Client: The target is the DUF7000 domain-containing protein from Apibacter adventoris: MKKKDLNYLVSVYKEQQGDMQVAYSELVKYVQKLKTLFSKELGQKFSFGNVFQGYMDYTYFYLSNDHLKNKKLKLGLVLNHKEMRFEIWLLGQTKEIQRKYWNLLKDTKWVKGSEIPQYSVFEVVLVDNPNFNDLGTIN

The starting minibinder is: MSEEDELLERLRKRVRERFGFLEEKFDEYIKKLEKKNGFSLLNPKNPNNRPDEQRRFLFEFILFMFEFLKELPF

Folding the sequences together gives this model.
């Protein structure tokens, strides 16, 4: 259906209220809790950025340190909402850096396909079917 | 081929050699975790029923990847 049928889109939006809003909010909170745990475990090796909530597509935070900054790289821990899985992304701070490392790393198992990704050097699936209850009992 | 192309290919060869070593180490570590836990960490049909190990896998993978990234040229 085309964007011009806003009455249809309003109906879709209304049907998704309630449980979808709660689910999205809880997923964002999960990623925020995950960042807190990462900071506790890995804080001596990495600094951590704020969580980006996304628009029901990707919820993520960046990890960085001096080694990565010197190479103009950063890592992202990403919840992919469409696939409902955790991924790790290697990103360049600029498109030029992204292309440089993609050219260096293509033909390795980390780089899939023959085309450079839109935002990353590569994207690796870490947890393909996460257990989202894994943080309820641990601290 | 140009000097830049030849340099790039030499760097790719070095990366493949070093990356292959790290891939072996990573595969060994994952097999050890799966054996210890009695399940596949990446099995899409078997959600991780071991909540503590899912988080540990994320930590260990990032540490492994960072050791590889330190070895990248430039």
């Amino acid at each position: 259906m085309k964007k011009k049928d806003l009455n249809y889109l309003v109906s879709v939006y209304k049907e998704q209220q309630g449980d979808m809003q709660v689910a999205y909010s809880e997923l964002v909170k999960y990623v925020q809790k995950l960042k807190t745990l990462f900071s506790k475990e890995l804080g001596q090796k990495f600094s951590f950025g704020n969580v980006f909530q996304g628009y029901m597509d990707y919820t993520y935070f960046y990890l960085s340190n001096d080694h990565l900054k010197n190479k103009k790289l950063k890592l992202g821990l990403v919840l992919n909402h469409k696939e409902m899985r955790f991924e790790i992304w290697l990103l360049g701070q600029t498109k030029e850096i992204q292309r440089k490392y993609w050219n260096l790393l293509k033909d390795t198992k980390w780089v899939k396909g023959s085309e450079i990704p839109q935002y990353s050097v590569f994207e690796v699936v870490l947890v393909d079917n996460p257990n989202f209850n894994d943080l309820g009992t641990i601290n | 081929m140009s000097e830049e192309d030849e340099l790039l290919e030499r760097l790719r060869k070095r990366v493949r050699e070093r990356f292959g070593f790290l891939e072996e180490k990573f595969d060994e570590y994952i097999k050890k975790l799966e054996k210890k836990n009695g399940f596949s960490l990446l099995n899409p049909k078997n959600p991780n029923n071991r909540p503590d190990e899912q988080r540990r896998f994320l930590f260990e993978f990032i540490l492994f990847m960072f050791e590889f990234l330190k070895e990248l040229p430039f």

Consultant: The structures and effects on binding all come from prediction, so treat them as plausible estimates rather than measurements.

Client: Binder F19 rests against target T108, K109 and W110, and binder F57 against target L126. What do F19T and F57M do?

Consultant: Predicted binding holds level, so the starting design remains the current lead. T19 has no stable contact and M57 only grazes target L126. New contacts elsewhere, including a salt bridge from binder R55 to target D134, may compensate.

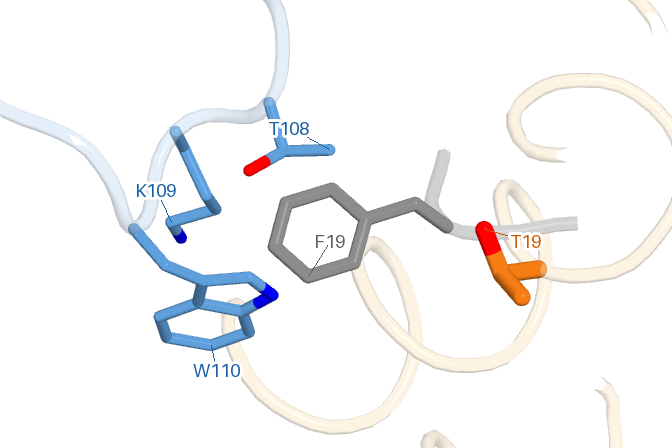
F19T beside target T108, K109 and W110, with the old side chain gray, the new one orange and target residues blue. Each close-up shows one of several predicted models, with close polar atoms joined by dashes; the text goes by what most predictions agree on, which may be fewer bonds.

Client: What about N49D, L58E and L69Y? On the target, N49 grazes N131, L58 contacts F38, L126 and V127, and L69 contacts L68, L75 and L90.

Consultant: That is a predicted loss. The binder sits differently: D49 and E58 lack steady contacts, while Y69 meets target F46 and H67 and hydrogen-bonds to N65. Putting a charge against a hydrophobic patch is a likely cause, though tyrosine's bulk could contribute.

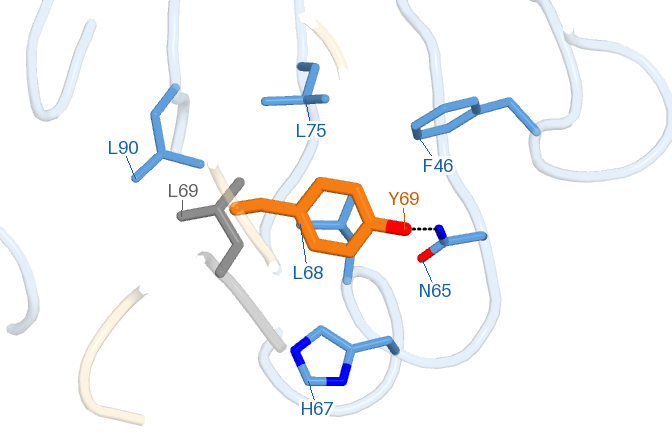
L69Y with target F46, N65, H67, L68, L75 and L90.

Client: And P47L with L72Y? Loop residue P47 has no regular partner; L72 touches target Y101 and makes a backbone hydrogen bond to target K71.

Consultant: A large predicted loss follows, with no reliable placement of the binder. Tyrosine may be too bulky, or the loop may need proline's rigidity.

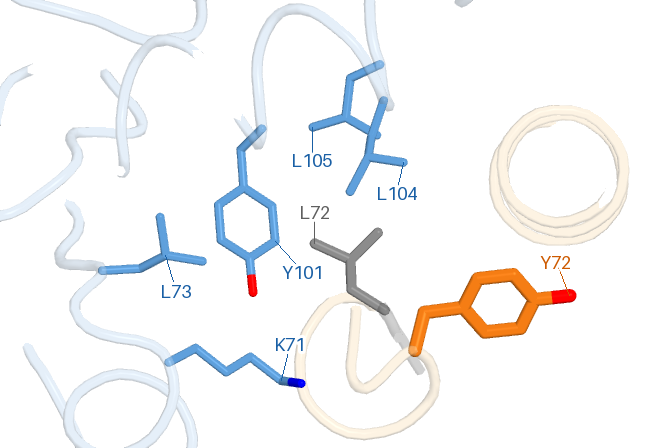
L72Y with target K71, L73, Y101, L104 and L105.

Client: Suppose those positions take P47A and L72A, alongside F66I? F66, in the second helix, lies against target F46, N65, H67 and L68.

Consultant: The predicted loss is again large, and no dependable complex emerges. Smaller side chains may leave hydrophobic surface uncovered, but both this design and the previous one also remove binder P47.

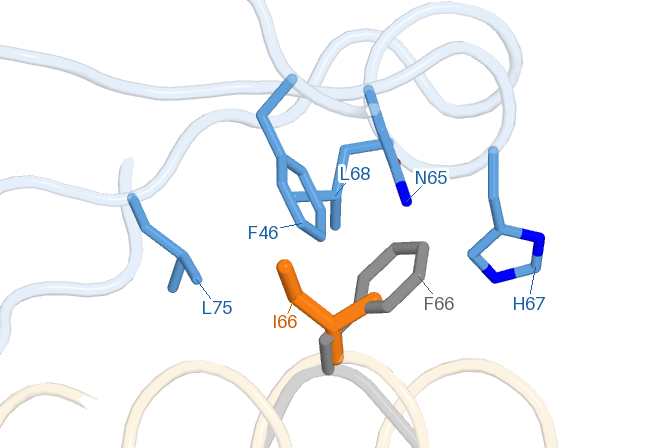
F66I with target F46, N65, H67, L68 and L75.

Client: How about N43D, F61Y and L72I? N43 has no steady contact, F61 meets target I88, W110, V124 and L126, and L72 meets target K71 and Y101.

Consultant: This brings a predicted gain and becomes the current lead. Y61 stays against target W110 and L126 and adds a hydrogen bond to W110. I72 keeps leucine's contacts, and D43 remains free. A ring that both packs and hydrogen-bonds plausibly helps, though its effect isn't isolated.

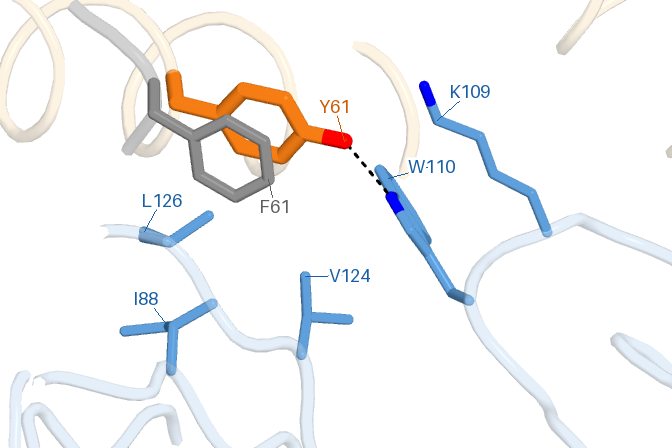
F61Y with target I88, K109, W110, V124 and L126.

Client: What of F19H and K45S? F19 touches target T108, K109 and W110, and loop residue K45 touches target D128.

Consultant: The prediction hardly moves, so neither is kept. H19 and S45 retain those partners, suggesting that another flat ring can serve at 19.

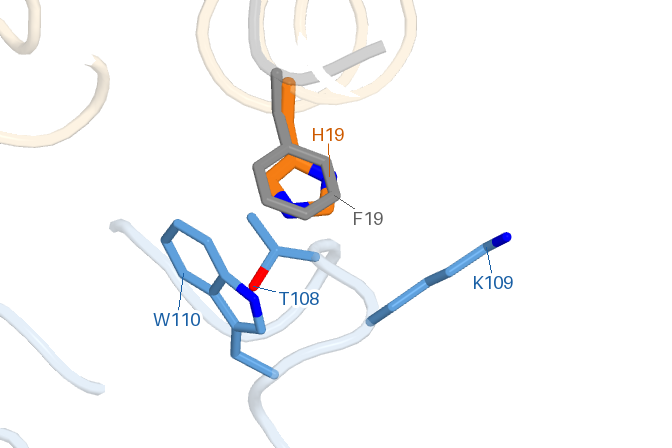
F19H with target T108, K109 and W110.

Client: And L8F with Y61F? L8, in the first helix, brushes target N103; Y61 has that hydrogen bond to target W110.

Consultant: Together they give a large predicted loss. F8 merely brushes target K100, while F61 contacts target I88, W110 and L126 without the hydrogen bond. That supports a role for the hydroxyl, although L8F may share the blame.

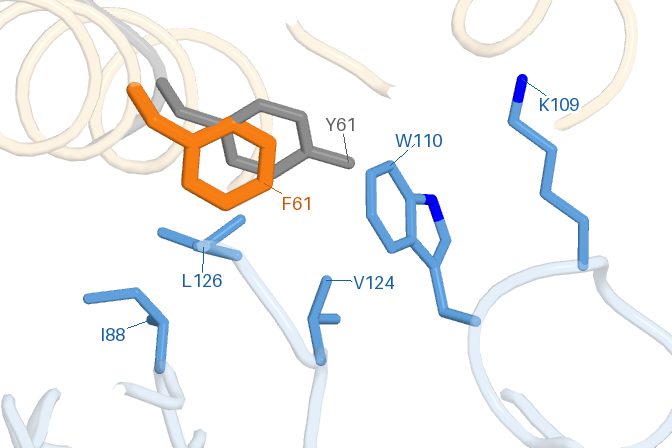
Y61F with target I88, K109, W110, V124 and L126.

Client: What happens with N49R and F64I? N49 grazes target N131, and F64 leans on target W110.

Consultant: The design shows a predicted loss. R49 only skims target L126, V127 and D128, and I64 has no lasting contact. Losing aromatic packing against the tryptophan may be the cost.

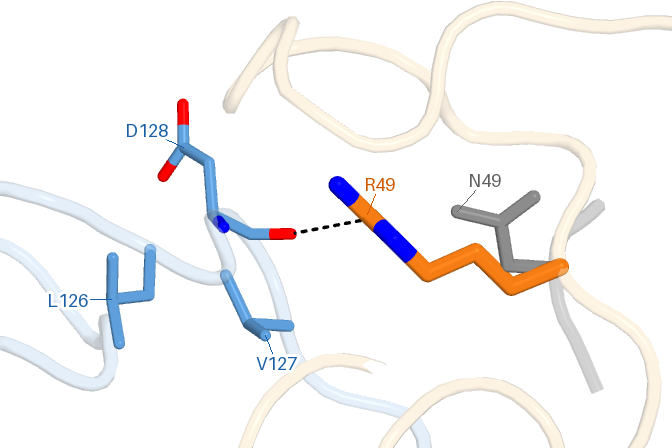
N49R with target L126, V127 and D128.

Client: How do Q54K and F66R fare? Q54 contacts target V127 and P130 and hydrogen-bonds to the N131 backbone; F66 covers the patch around target F46 and L68.

Consultant: They bring a large predicted loss, leaving no credible bound arrangement. Lysine cannot reproduce glutamine's ability to both donate and accept hydrogen bonds, and arginine probably suits the greasy patch poorly. Either could be responsible.

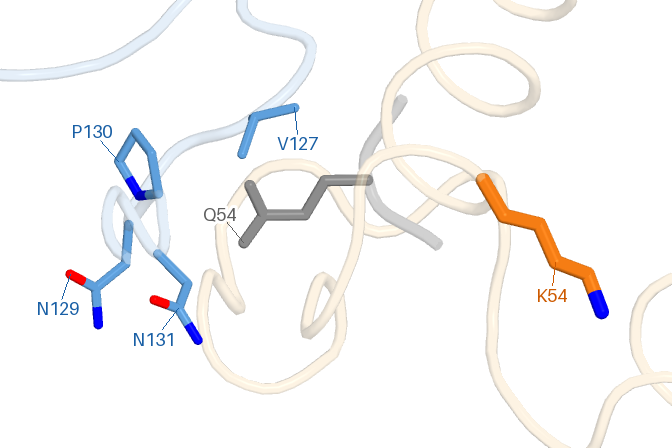
Q54K laid onto the earlier design's pose, with target V127, N129, P130 and N131.

Client: And F59H with F74I? F59 contacts target L37, F38, E41 and L42; the terminal F74 touches target K100.

Consultant: It's a predicted draw, and the current lead stays. H59 hydrogen-bonds to target E41 but gives up L37 and F38. I74 adds target L104 and a backbone hydrogen bond to Y101, perhaps balancing the lost packing.

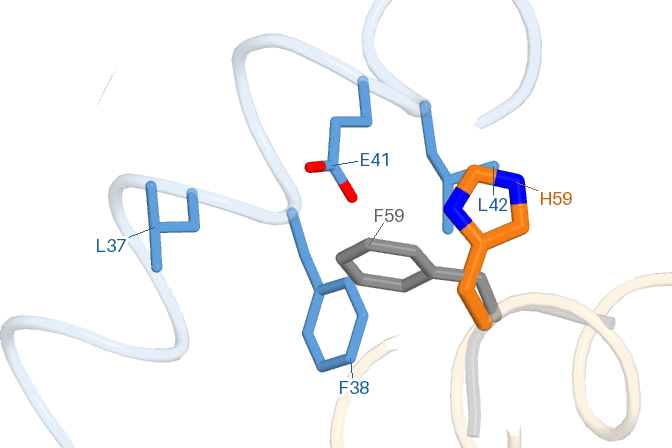
F59H with target L37, F38, E41 and L42.

Client: What about F19Y and R56Y? F19 lies on the target's T108 to W110 loop, and R56 forms a salt bridge with target E41.

Consultant: A loss is predicted. Y19 keeps the same partners, whereas Y56 finds none, so the missing charge pair is the likelier cause.

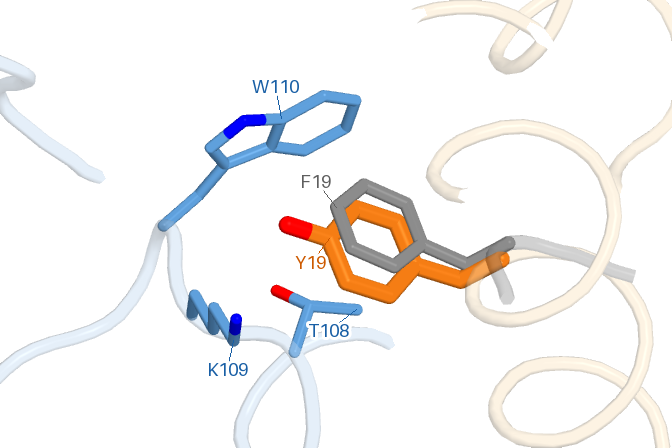
F19Y with target T108, K109 and W110.

Client: Consider N49S and I72V, both in loops. N49 grazes target N131, while I72 contacts target Y101 and K71.

Consultant: The pair yields a predicted gain and joins the current lead. S49 makes a backbone hydrogen bond to target N131, and the smaller V72 preserves isoleucine's contacts. The added bond may secure the loop, though valine could also contribute.

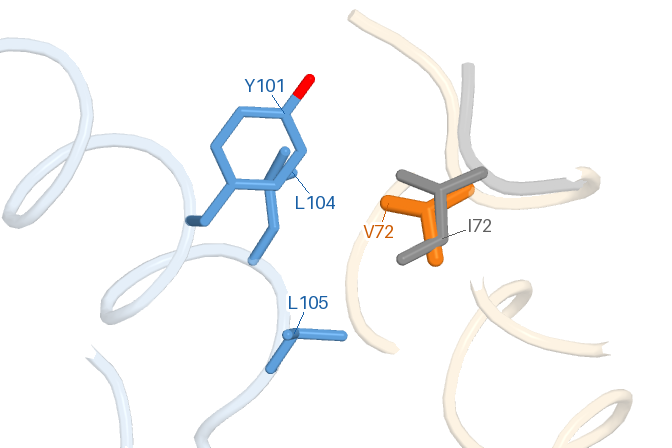
I72V with target Y101, L104 and L105.

Client: What do R16E, R50Q and F74I do? R16 forms a salt bridge with target D107, R50 brushes target N131, and F74 touches target K71 and K100.

Consultant: Predicted binding is essentially unchanged, and none carries forward. Q50 still brushes target N131, and I74 keeps target K100. E16 puts like charges together at target D107; the contacts don't explain why that is tolerated.

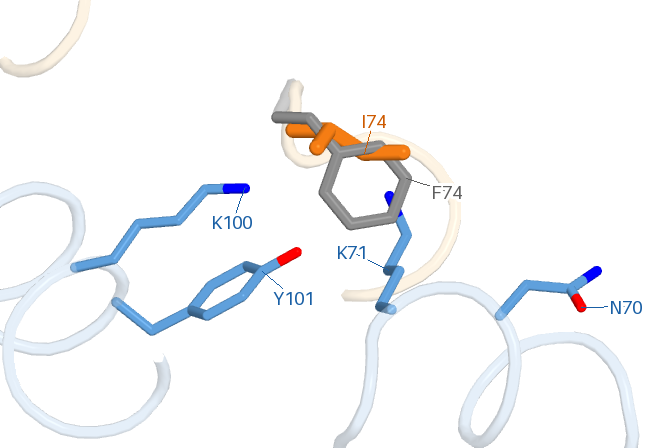
F74I with target N70, K71, K100 and Y101.

Client: And Q54T with F59I? Q54 now hydrogen-bonds to the target backbone at N129 and N131; F59 meets target L37, F38, E41 and L42.

Consultant: Here there is a predicted loss. T54 touches only target V127, I59 loses target L37, and binder R55 loses its salt bridge to target D134. Threonine is probably too short to reach glutamine's backbone partners.

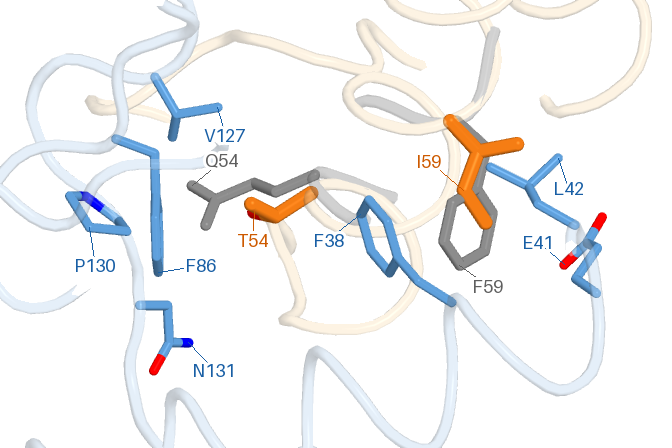
F59I and Q54T with target F38, E41, L42, V127, P130 and N131.

Client: How about F19I, Y61W and F68W? All three old residues touch target W110, and F68 also meets target L105.

Consultant: The result is a large predicted loss, with the binder's position uncertain. Two bulky tryptophans may crowd the area around target W110, and the tyrosine hydroxyl is gone too.

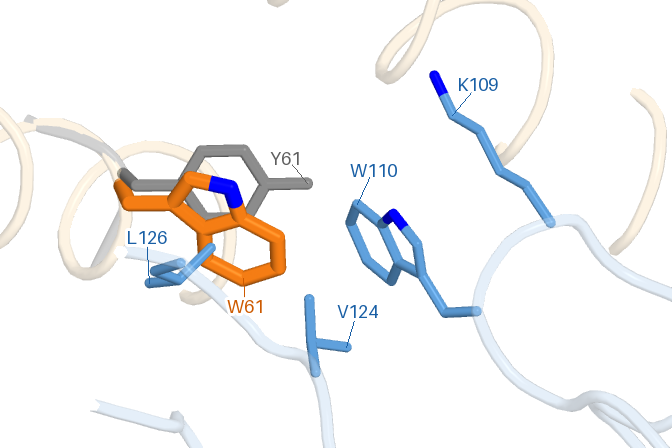
Y61W with target K109, W110, V124 and L126.

Client: What of E23D and L69E? E23 forms a salt bridge with target K109, and L69 rests on target L90.

Consultant: They produce a predicted loss. The binder shifts, D23 has no stable partner, and E69 just grazes target N65. Aspartate may fall short of the lysine, while glutamate probably suits a hydrophobic site poorly.

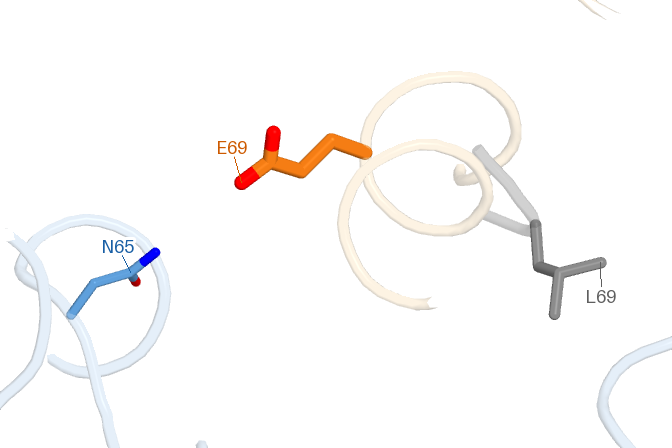
L69E near target N65, with the old binder laid onto the new pose.

Client: And D52N, F57M and F59K, all in the second helix? D52 brushes target D134, F57 touches target L126, and F59 covers the target helix from L37 to L42.

Consultant: This comes out as a predicted loss. N52 still brushes target D134, M57 loses contact, and K59 keeps only target F38 and L42. F57M appeared earlier in a neutral design, which casts some suspicion on lysine lying against hydrophobic residues.

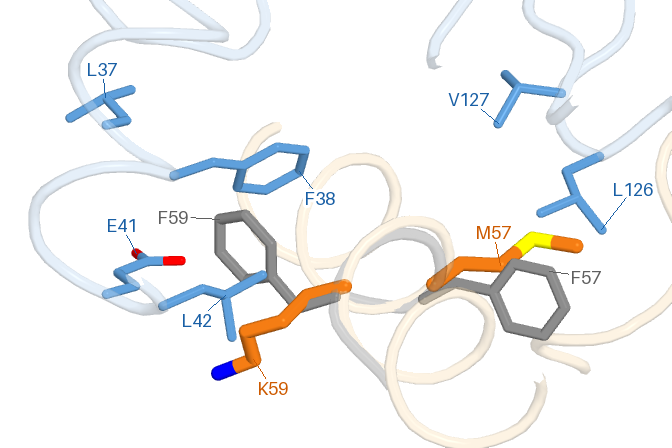
F59K and F57M with target L37, F38, E41, L42, L126 and V127.

Client: What about L8Y and P44G? L8 lightly touches target N103 and L104, and loop residue P44 skims target L126 through N129.

Consultant: A predicted gain makes this the current lead. Y8 settles against target N103 and L104, G44 still only skims the surface, and binder R12 gains a salt bridge to target D107. Fuller packing or a more flexible loop may help. A ring at 8 is evidently no guarantee, since F8 made little contact.

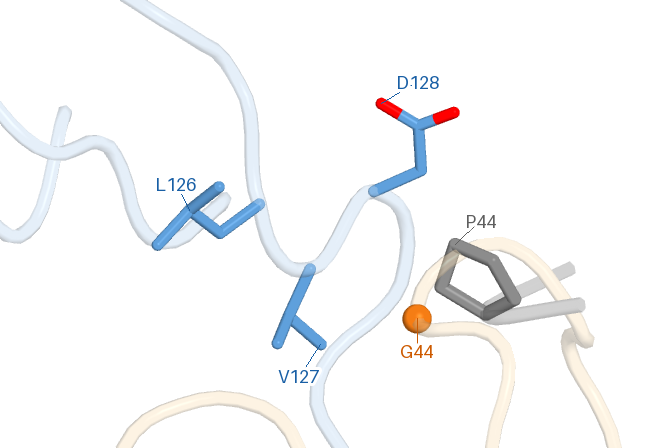
P44G with target L126, V127 and D128.

Client: Which design is best overall?

Consultant: That one, a large predicted gain over the start, carrying L8Y, N43D, P44G, N49S, F61Y and L72V: MSEEDELYERLRKRVRERFGFLEEKFDEYIKKLEKKNGFSLLDGKNPNSRPDEQRRFLFEYILFMFEFLKEVPF

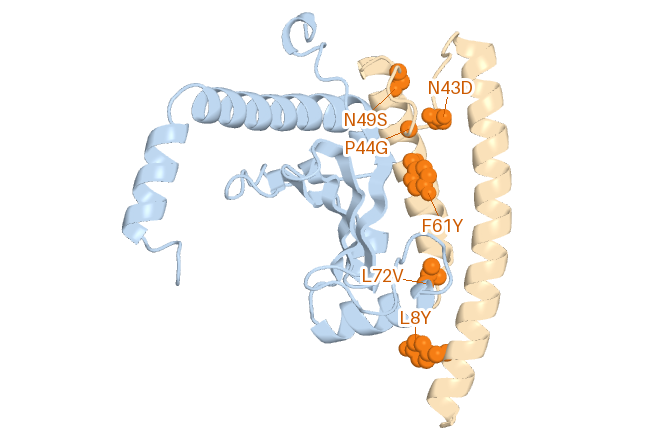
The final complex, with the target pale blue, the binder pale orange and side chains that differ from the start as orange spheres.

Client: So what does this target want from a binder?

Consultant: The predictions favor a hydrophobic face on the second helix: binder L58, F59 and I62 around target F38, and binder M65, F66 and L69 across target I88, F46 and L90. They also favor aromatic rings around target W110, from binder F64, F68 and the hydrogen-bonding Y61.

At the edges, they favor binder Q54 and S49 for hydrogen bonds around target N131, Y8 against target L104, and a modest aliphatic residue at 72. Binder R12, E23, R55 and R56 supply charges complementary to target D107, K109, D134 and E41, respectively. Binder positions 19 and 74 appear more forgiving.

Because the changes come in groups, each preference is an inference. Still, the predictions argue against charges at binder 58, 59, 66 and 69, larger rings at 61 and 68, and replacing Q54, R56 or possibly P47.